The binder covered a surface of its target, a bacterial HTH hxlR-type domain-containing protein, that ran from an arginine-bearing helical face across neighbouring strands to the loop between them. The structures and outcomes here were all computed, and experiments might show something different.

The target sequence: MREDMPDYCTIEAAMEVVGGKWKMAIINHLFDGTLRFGELCRAMPSITQRMLTRQLRELEADGLIRRTVYAEVPPKVEYDLTELGATLRPVAGLLESWGERYRAGIIPADSTS

The starting minibinder, of 82 residues: PPLPPVRSERDYREHKRRLKREGGPPDSAPFVGLYLAYAYQRADRGRDDAAREAFERAIAAAERNGFDPAEVDSWRFVLRRL

Structure prediction before any mutation:
Amino acid sequence: MREDMPDYCTIEAAMEVVGGKWKMAIINHLFDGTLRFGELCRAMPSITQRMLTRQLRELEADGLIRRTVYAEVPPKVEYDLTELGATLRPVAGLLESWGERYRAGIIPADSTS
Amino acid sequence: PPLPPVRSERDYREHKRRLKREGGPPDSAPFVGLYLAYAYQRADRGRDDAAREAFERAIAAAERNGFDPAEVDSWRFVLRRL
């Protein structure tokens, strides 16, 4: 394997980690601090609890978020970004900006411009 | 005060003994958080059988004690994927 180089710069590599409908949105909500599972559900009402659970497990497995379980009554399960996860802030910002412009472009064109 | 994190089976046994002295029966509310923390720790270490058992205990105890069904269902979804 003379030329085995990881393809760290390709979009494919990034999408393997943060791709899909929900992962970057979850990360985006965590930039401002630690959230509980219920708070993420309320911030993202279109994701099901089942899907949110799966997405969080995958993000944790990839080292982008950290889960902390506090054994109080009732227990508190919190999520925050790892140092690696926090490096995605510029990427999330660009995606959010693009998404805002994409959604705004649905507004009917003004004939006067 | 809240129990310290469960980082090992030793931590789990130690915290369980503390709760047994202070907290009442093993299906009572204080044990739910302990079982849940242990379940996640075992799952993270690839110990799926132990994790499954601990999740089952956490869920059963939580339902007996009227915990929020949405939170309990999230634990059930993790269990199903083990």

Helix 2 of the binder lay along the target's strands and loop, meeting R67, V69, V73 and P75. Helix 4 crossed the target's helical face at F37, Q49, R50, T53, R54 and R57. Each design was made from the best one so far, the reference, and ranked against it, with the starting sequence as the first reference.

G33L and D44V, placed together in helix 2, shifted predicted binding unfavorably. Binder G33 had grazed target A71 and P75, while D44 formed a salt bridge with target R67 despite the like charge of E60 nearby. The variant could not be placed reliably on the target. Leucine may have crowded the glycine's space, and valine could not keep the salt bridge, but the two effects were not separated.

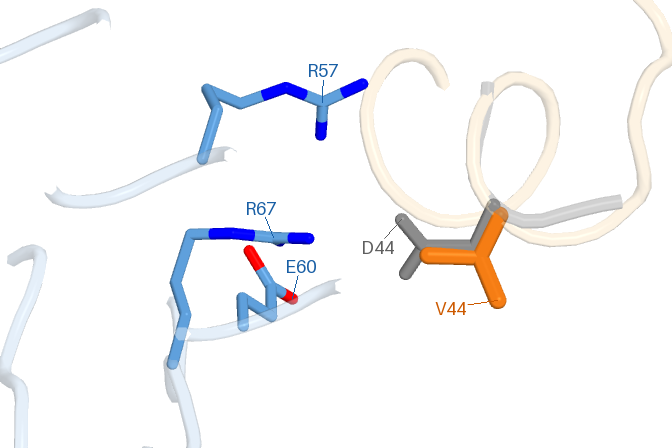
D44V, overlaid on the earlier pose near target R57, E60 and R67, with the old side chain gray, the new one orange and target residues blue. Here and below, any dashes link polar atoms that lie close in one sampled model; some don't hold up in repeat predictions, and the text doesn't count them.

Against the reference, R81D was predicted to make a better binder. In helix 4, R81 had rested against target R54, putting two positive charges together. Aspartate formed a salt bridge with that same arginine, so a likely repulsion became an attraction. The edit was carried forward.

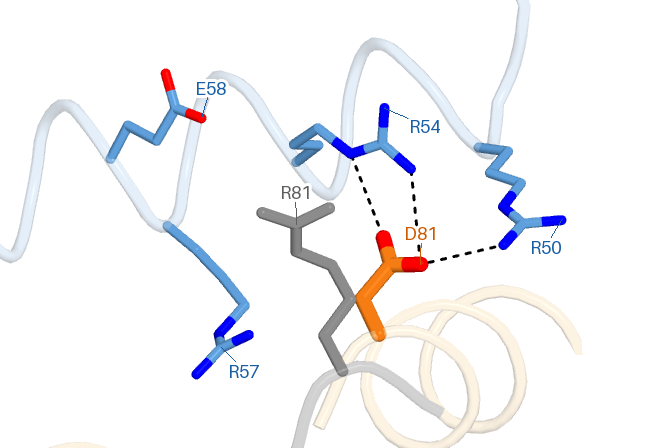
R81D with target R50, R54, R57 and E58.

The Y40R variant was expected to bind far more weakly than the reference. The helix 2 tyrosine had lain against target R67 and V69, and with arginine there the model found no convincing arrangement of the complex. Losing the ring and bringing a positive charge up to R67 could both have contributed.

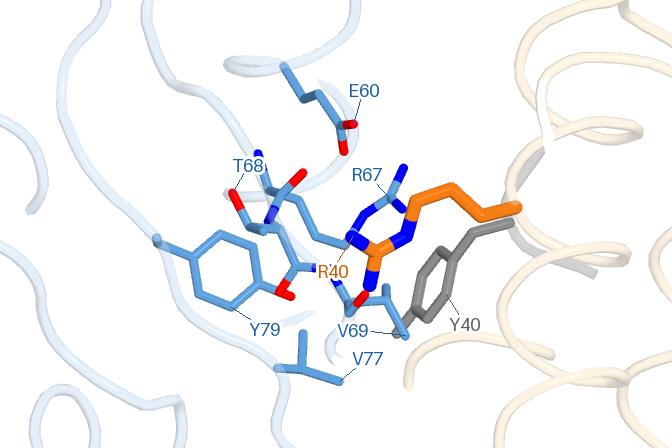
Y40R, overlaid on the earlier pose, with target E60, R67, T68, V69, V77 and Y79.

For P30D, the prediction was essentially no change in binding. In this comparison the proline, early in helix 2, only brushed V73 in the target loop, and aspartate did the same. So light a contact apparently did little to distinguish them, and the reference kept proline.

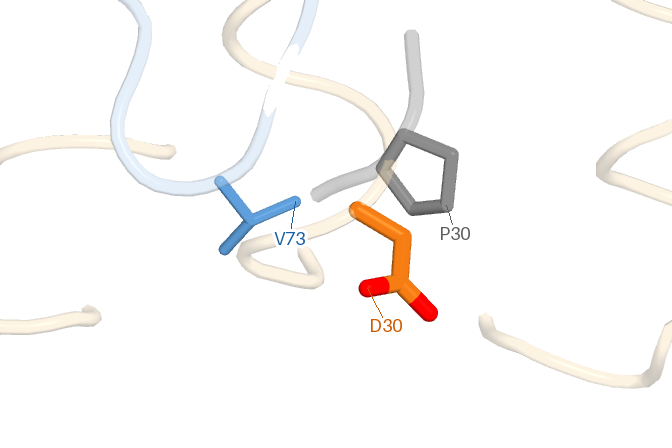
P30D beside target V73.

Introducing A29V moved modelled binding in the unfavorable direction. This helix 2 alanine also made only glancing contact with target V73, yet the valine variant had no dependable docked position. A β-branched residue is less comfortable in a helix, which may have mattered, but the contacts did not explain the loss.

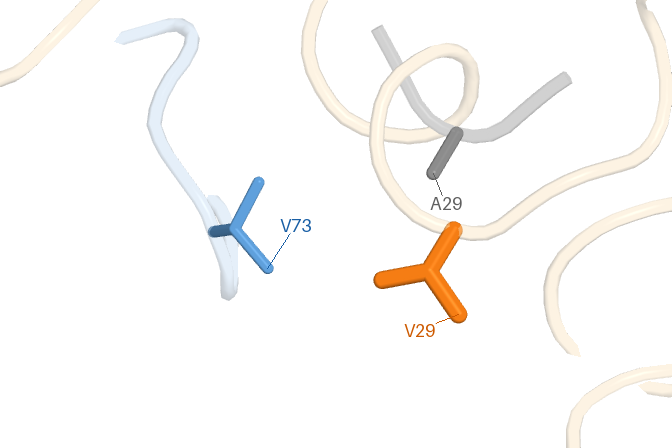
A29V beside target V73.

Compared with the reference, R80E with D81E gave a better predicted binder. In helix 4, R80 had sat close to the like charge of target R50, and glutamate replaced that pairing with a salt bridge. At binder position 81, the longer acid kept the bridge to target R54. The new bridge was the likelier source of the gain, though neither edit was tested alone. Both went into the reference.

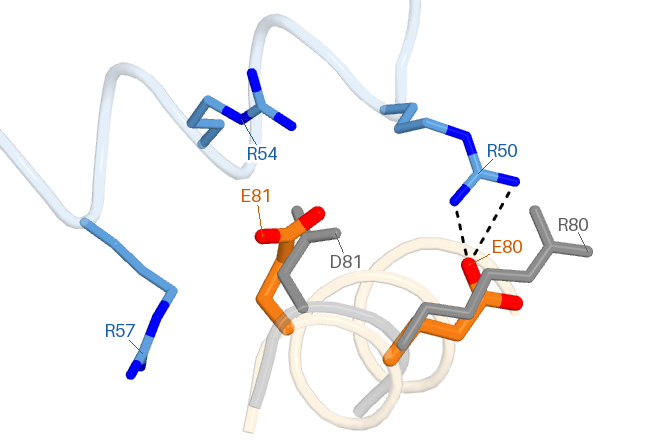
D81E and R80E with target R50, R54 and R57.

The design carrying S74K and V78N was expected to show much weaker binding than the reference. On helix 4, S74 had nestled against target F37, and V78 against target T53 and R57. No trustworthy pose emerged after the edits. A long, charged lysine may have fitted poorly beside the ring, or polar asparagine may have spoiled the valine's packing. Both were discarded.

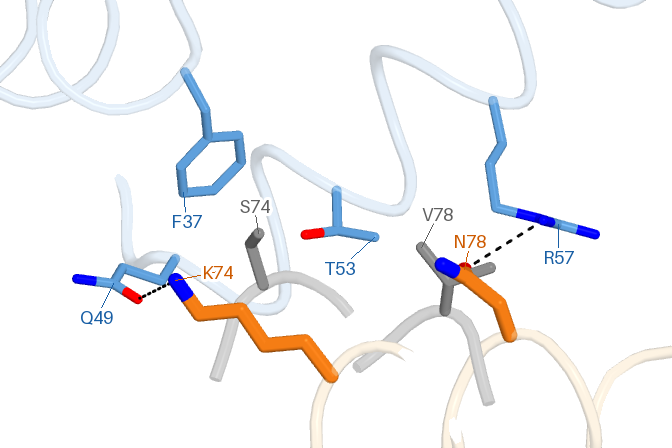
V78N and S74K with target F37, Q49, T53 and R57.

The computed verdict on E71D was no appreciable change. The helix 4 glutamate had just reached target G38, whereas the shorter aspartate held no consistent contact. Binder V78 also lost its contact with target T53. Neither contact seemed to count for much in this setting, and E71 stayed.

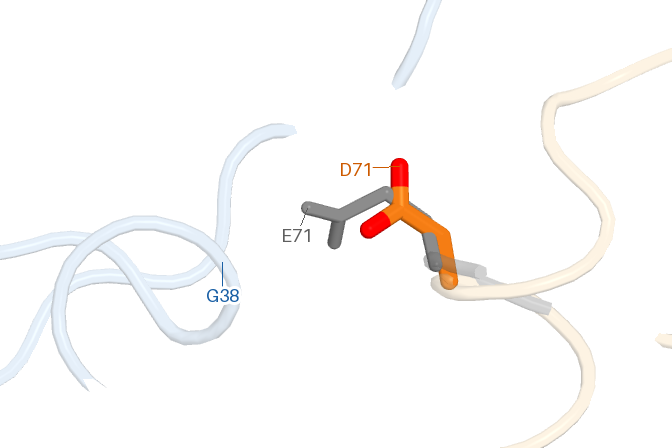
E71D near target G38.

A70V, placed in the reference, shifted predicted binding favorably. Alanine had only skimmed target Q49, but valine reached from helix 4 to the ring of target F37, a natural partner for a nonpolar side chain. Elsewhere, binder L3 gained a backbone-to-backbone hydrogen bond with target A71, and binder E71 a hydrogen bond to the backbone of target G38, while V78 lost contact with target T53. The benefit may therefore have included a small resettling of the interface. V70 was kept.

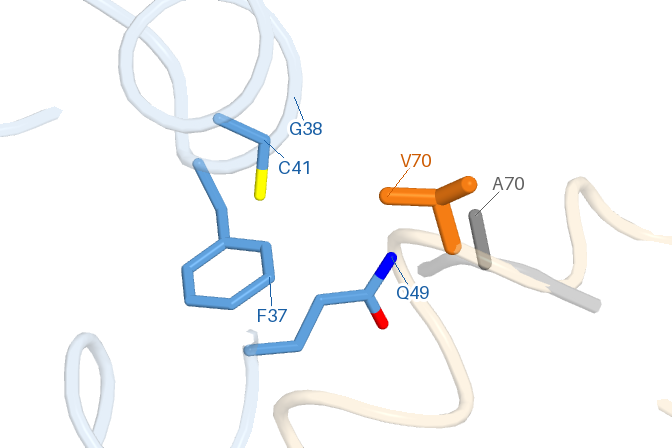
A70V with target F37, G38, C41 and Q49.

Against this new reference, S74I with E80W was predicted to leave a far poorer binder. Isoleucine still met target F37, as serine had, but tryptophan gave up the salt bridge to target R50 and found no lasting partner. Binder V70 came off F37, and the hydrogen bonds from L3 and E71 disappeared, although E71 gained a salt bridge with target R36. The bulkier residue at 74 may have displaced V70, but its share could not be separated from that of the lost charge.

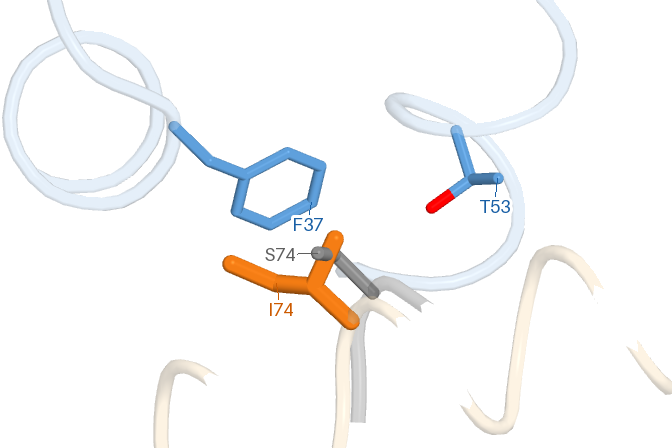
S74I with target F37 and T53.

The L34Y and L36V variant was expected to bind more weakly than the reference. In helix 2, tyrosine turned a faint contact with target A71 into a fuller one. However, L36 had fitted against target V69 and P75, and the shorter valine merely grazed V69 and V77. The binder's N-terminal segment also changed partners: P5 met target T68 and Y70, and V6 made a backbone hydrogen bond with target V69, while L3 lost its bond to A71. Binder Y40 lost contact with V69 too. The new contacts apparently did not repay those given up.

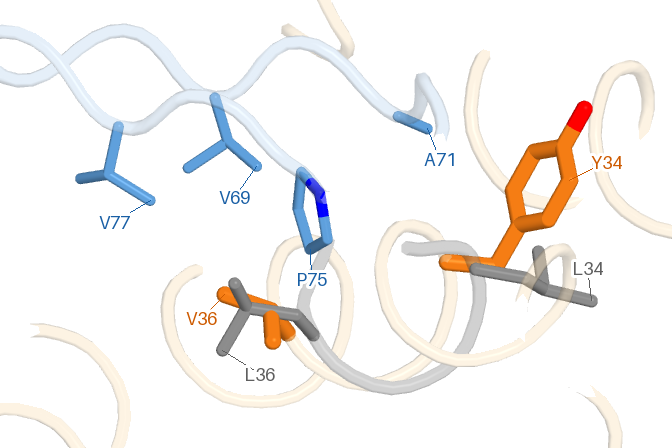
L36V and L34Y with target V69, A71, P75 and V77.

For Y40W, the binding prediction came out about level. Tryptophan preserved the tyrosine's contacts with target R67 and V69 and also reached R57. There was evidently room for a larger ring, but the added contact brought no clear benefit, so tyrosine remained.

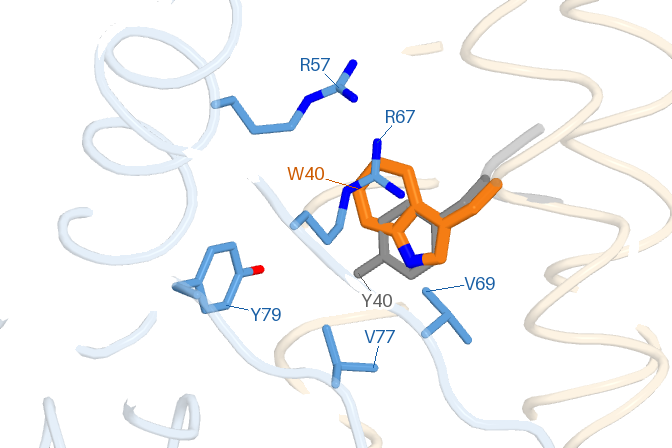
Y40W with target R57, R67, V69, V77 and Y79.

Putting Y40F into the reference left modelled binding about where it was, and the edit was not retained. Phenylalanine lay against target R67 and V69 just as tyrosine had, so the hydroxyl appeared dispensable. Taken with the tryptophan and arginine variants, this suggested that an aromatic ring was what mattered here.

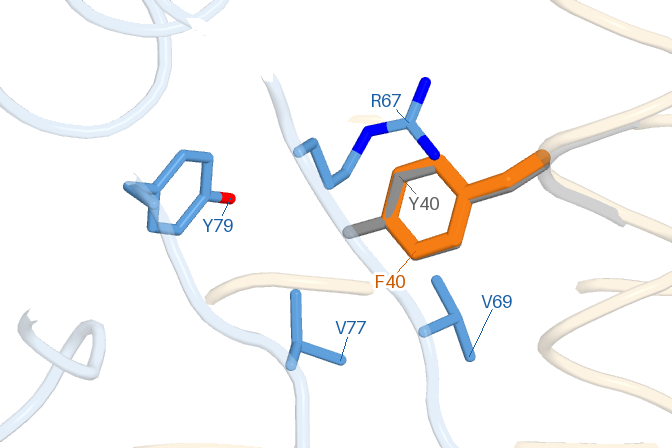
Y40F with target R67, V69, V77 and Y79.

Relative to the reference, F77Y was predicted to leave the binder essentially unchanged. Either ring extended from helix 4 across target Q49, R50 and T53. The added hydroxyl seemed to be tolerated on this polar patch without contributing much, and phenylalanine stayed.

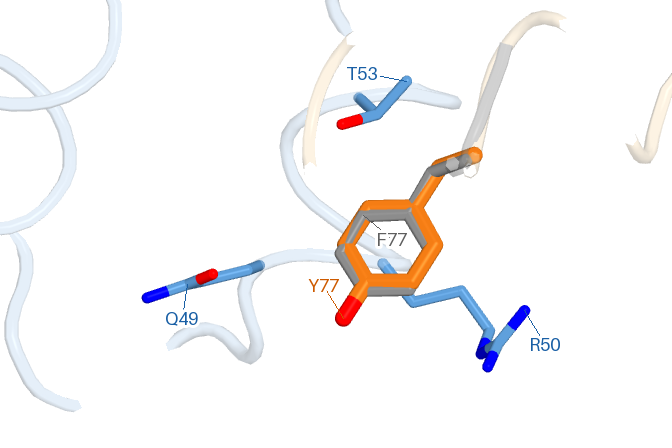
F77Y with target Q49, R50 and T53.

The design with A29L and A37V was expected to bind less well than the reference. Both helix 2 alanines had made only slight contact, and their replacements sat more fully against the same target residues, L29 on V73 and V37 on V69 and A71. Yet binder L36 and W75 both lost target P75, and L3 lost its backbone bond to A71. The extra bulk, from either edit or both, may have propped the binder away from the loop.

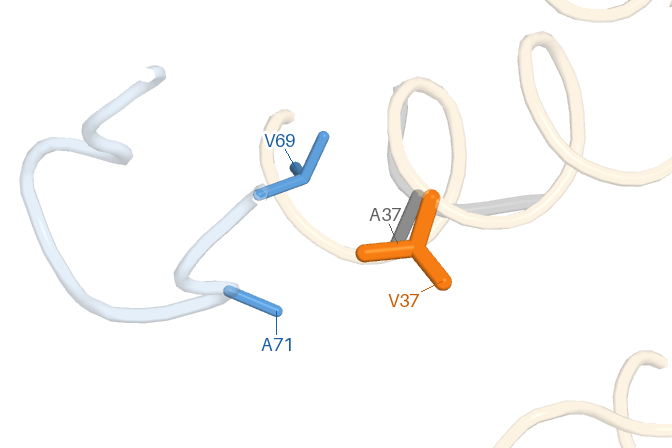
A37V with target V69 and A71.

The computed call for P26E was no real change in binding. This position lay in a binder loop, where neither proline nor glutamate made sustained contact with the target. The added acid presumably had no partner within reach, and it was not carried forward.

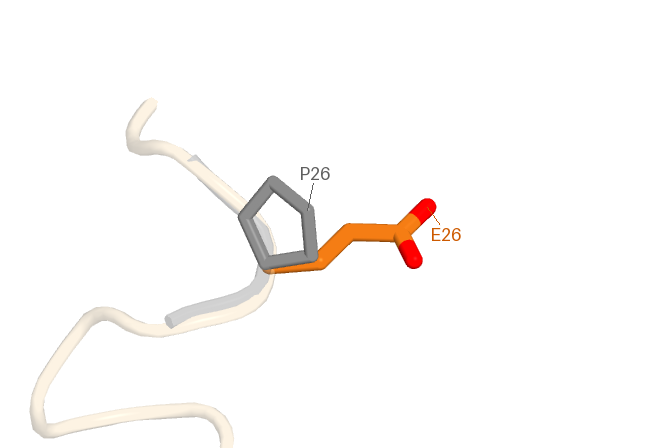
P26E, with no target residue close enough to be drawn.

The best design overall was the one that followed the A70V edit, differing from the start by A70V, R80E and R81E. It ranked far above the start in predicted binding, and its interface was modelled with confidence.

Its sequence: PPLPPVRSERDYREHKRRLKREGGPPDSAPFVGLYLAYAYQRADRGRDDAAREAFERAIAAAERNGFDPVEVDSWRFVLEEL

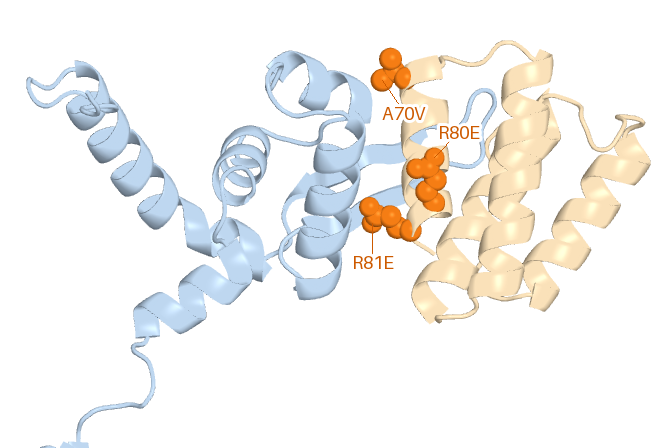
The whole final complex, with the target pale blue, the binder pale orange and the side chains that differ from the start as orange spheres.

On the target's helical face, the predictions favored acids at binder positions 80 and 81, opposite R50 and R54, and a valine at 70 against F37. The best design also kept a small serine at 74, an aromatic ring at 77 and valine at 78. Along the strands, the predictions favored an aromatic residue at binder position 40 over target R67 and V69, with tyrosine, phenylalanine and tryptophan about equal. Binder V32, L36, F67 and W75 made a nonpolar surround for target P75, while D44 paired with target R67 and the L3 backbone bonded to target A71, although none of these was tested alone.

The predictions argued against arginine facing the target's arginines, and against valine at binder position 29. Paired edits gave more tentative warnings against adding bulk at 33, 37 or 74, shortening L36, making 78 polar or removing the acids at 44 and 80. Extra local contact was generally a poor trade when it cost the binder its hold on target V69 or P75.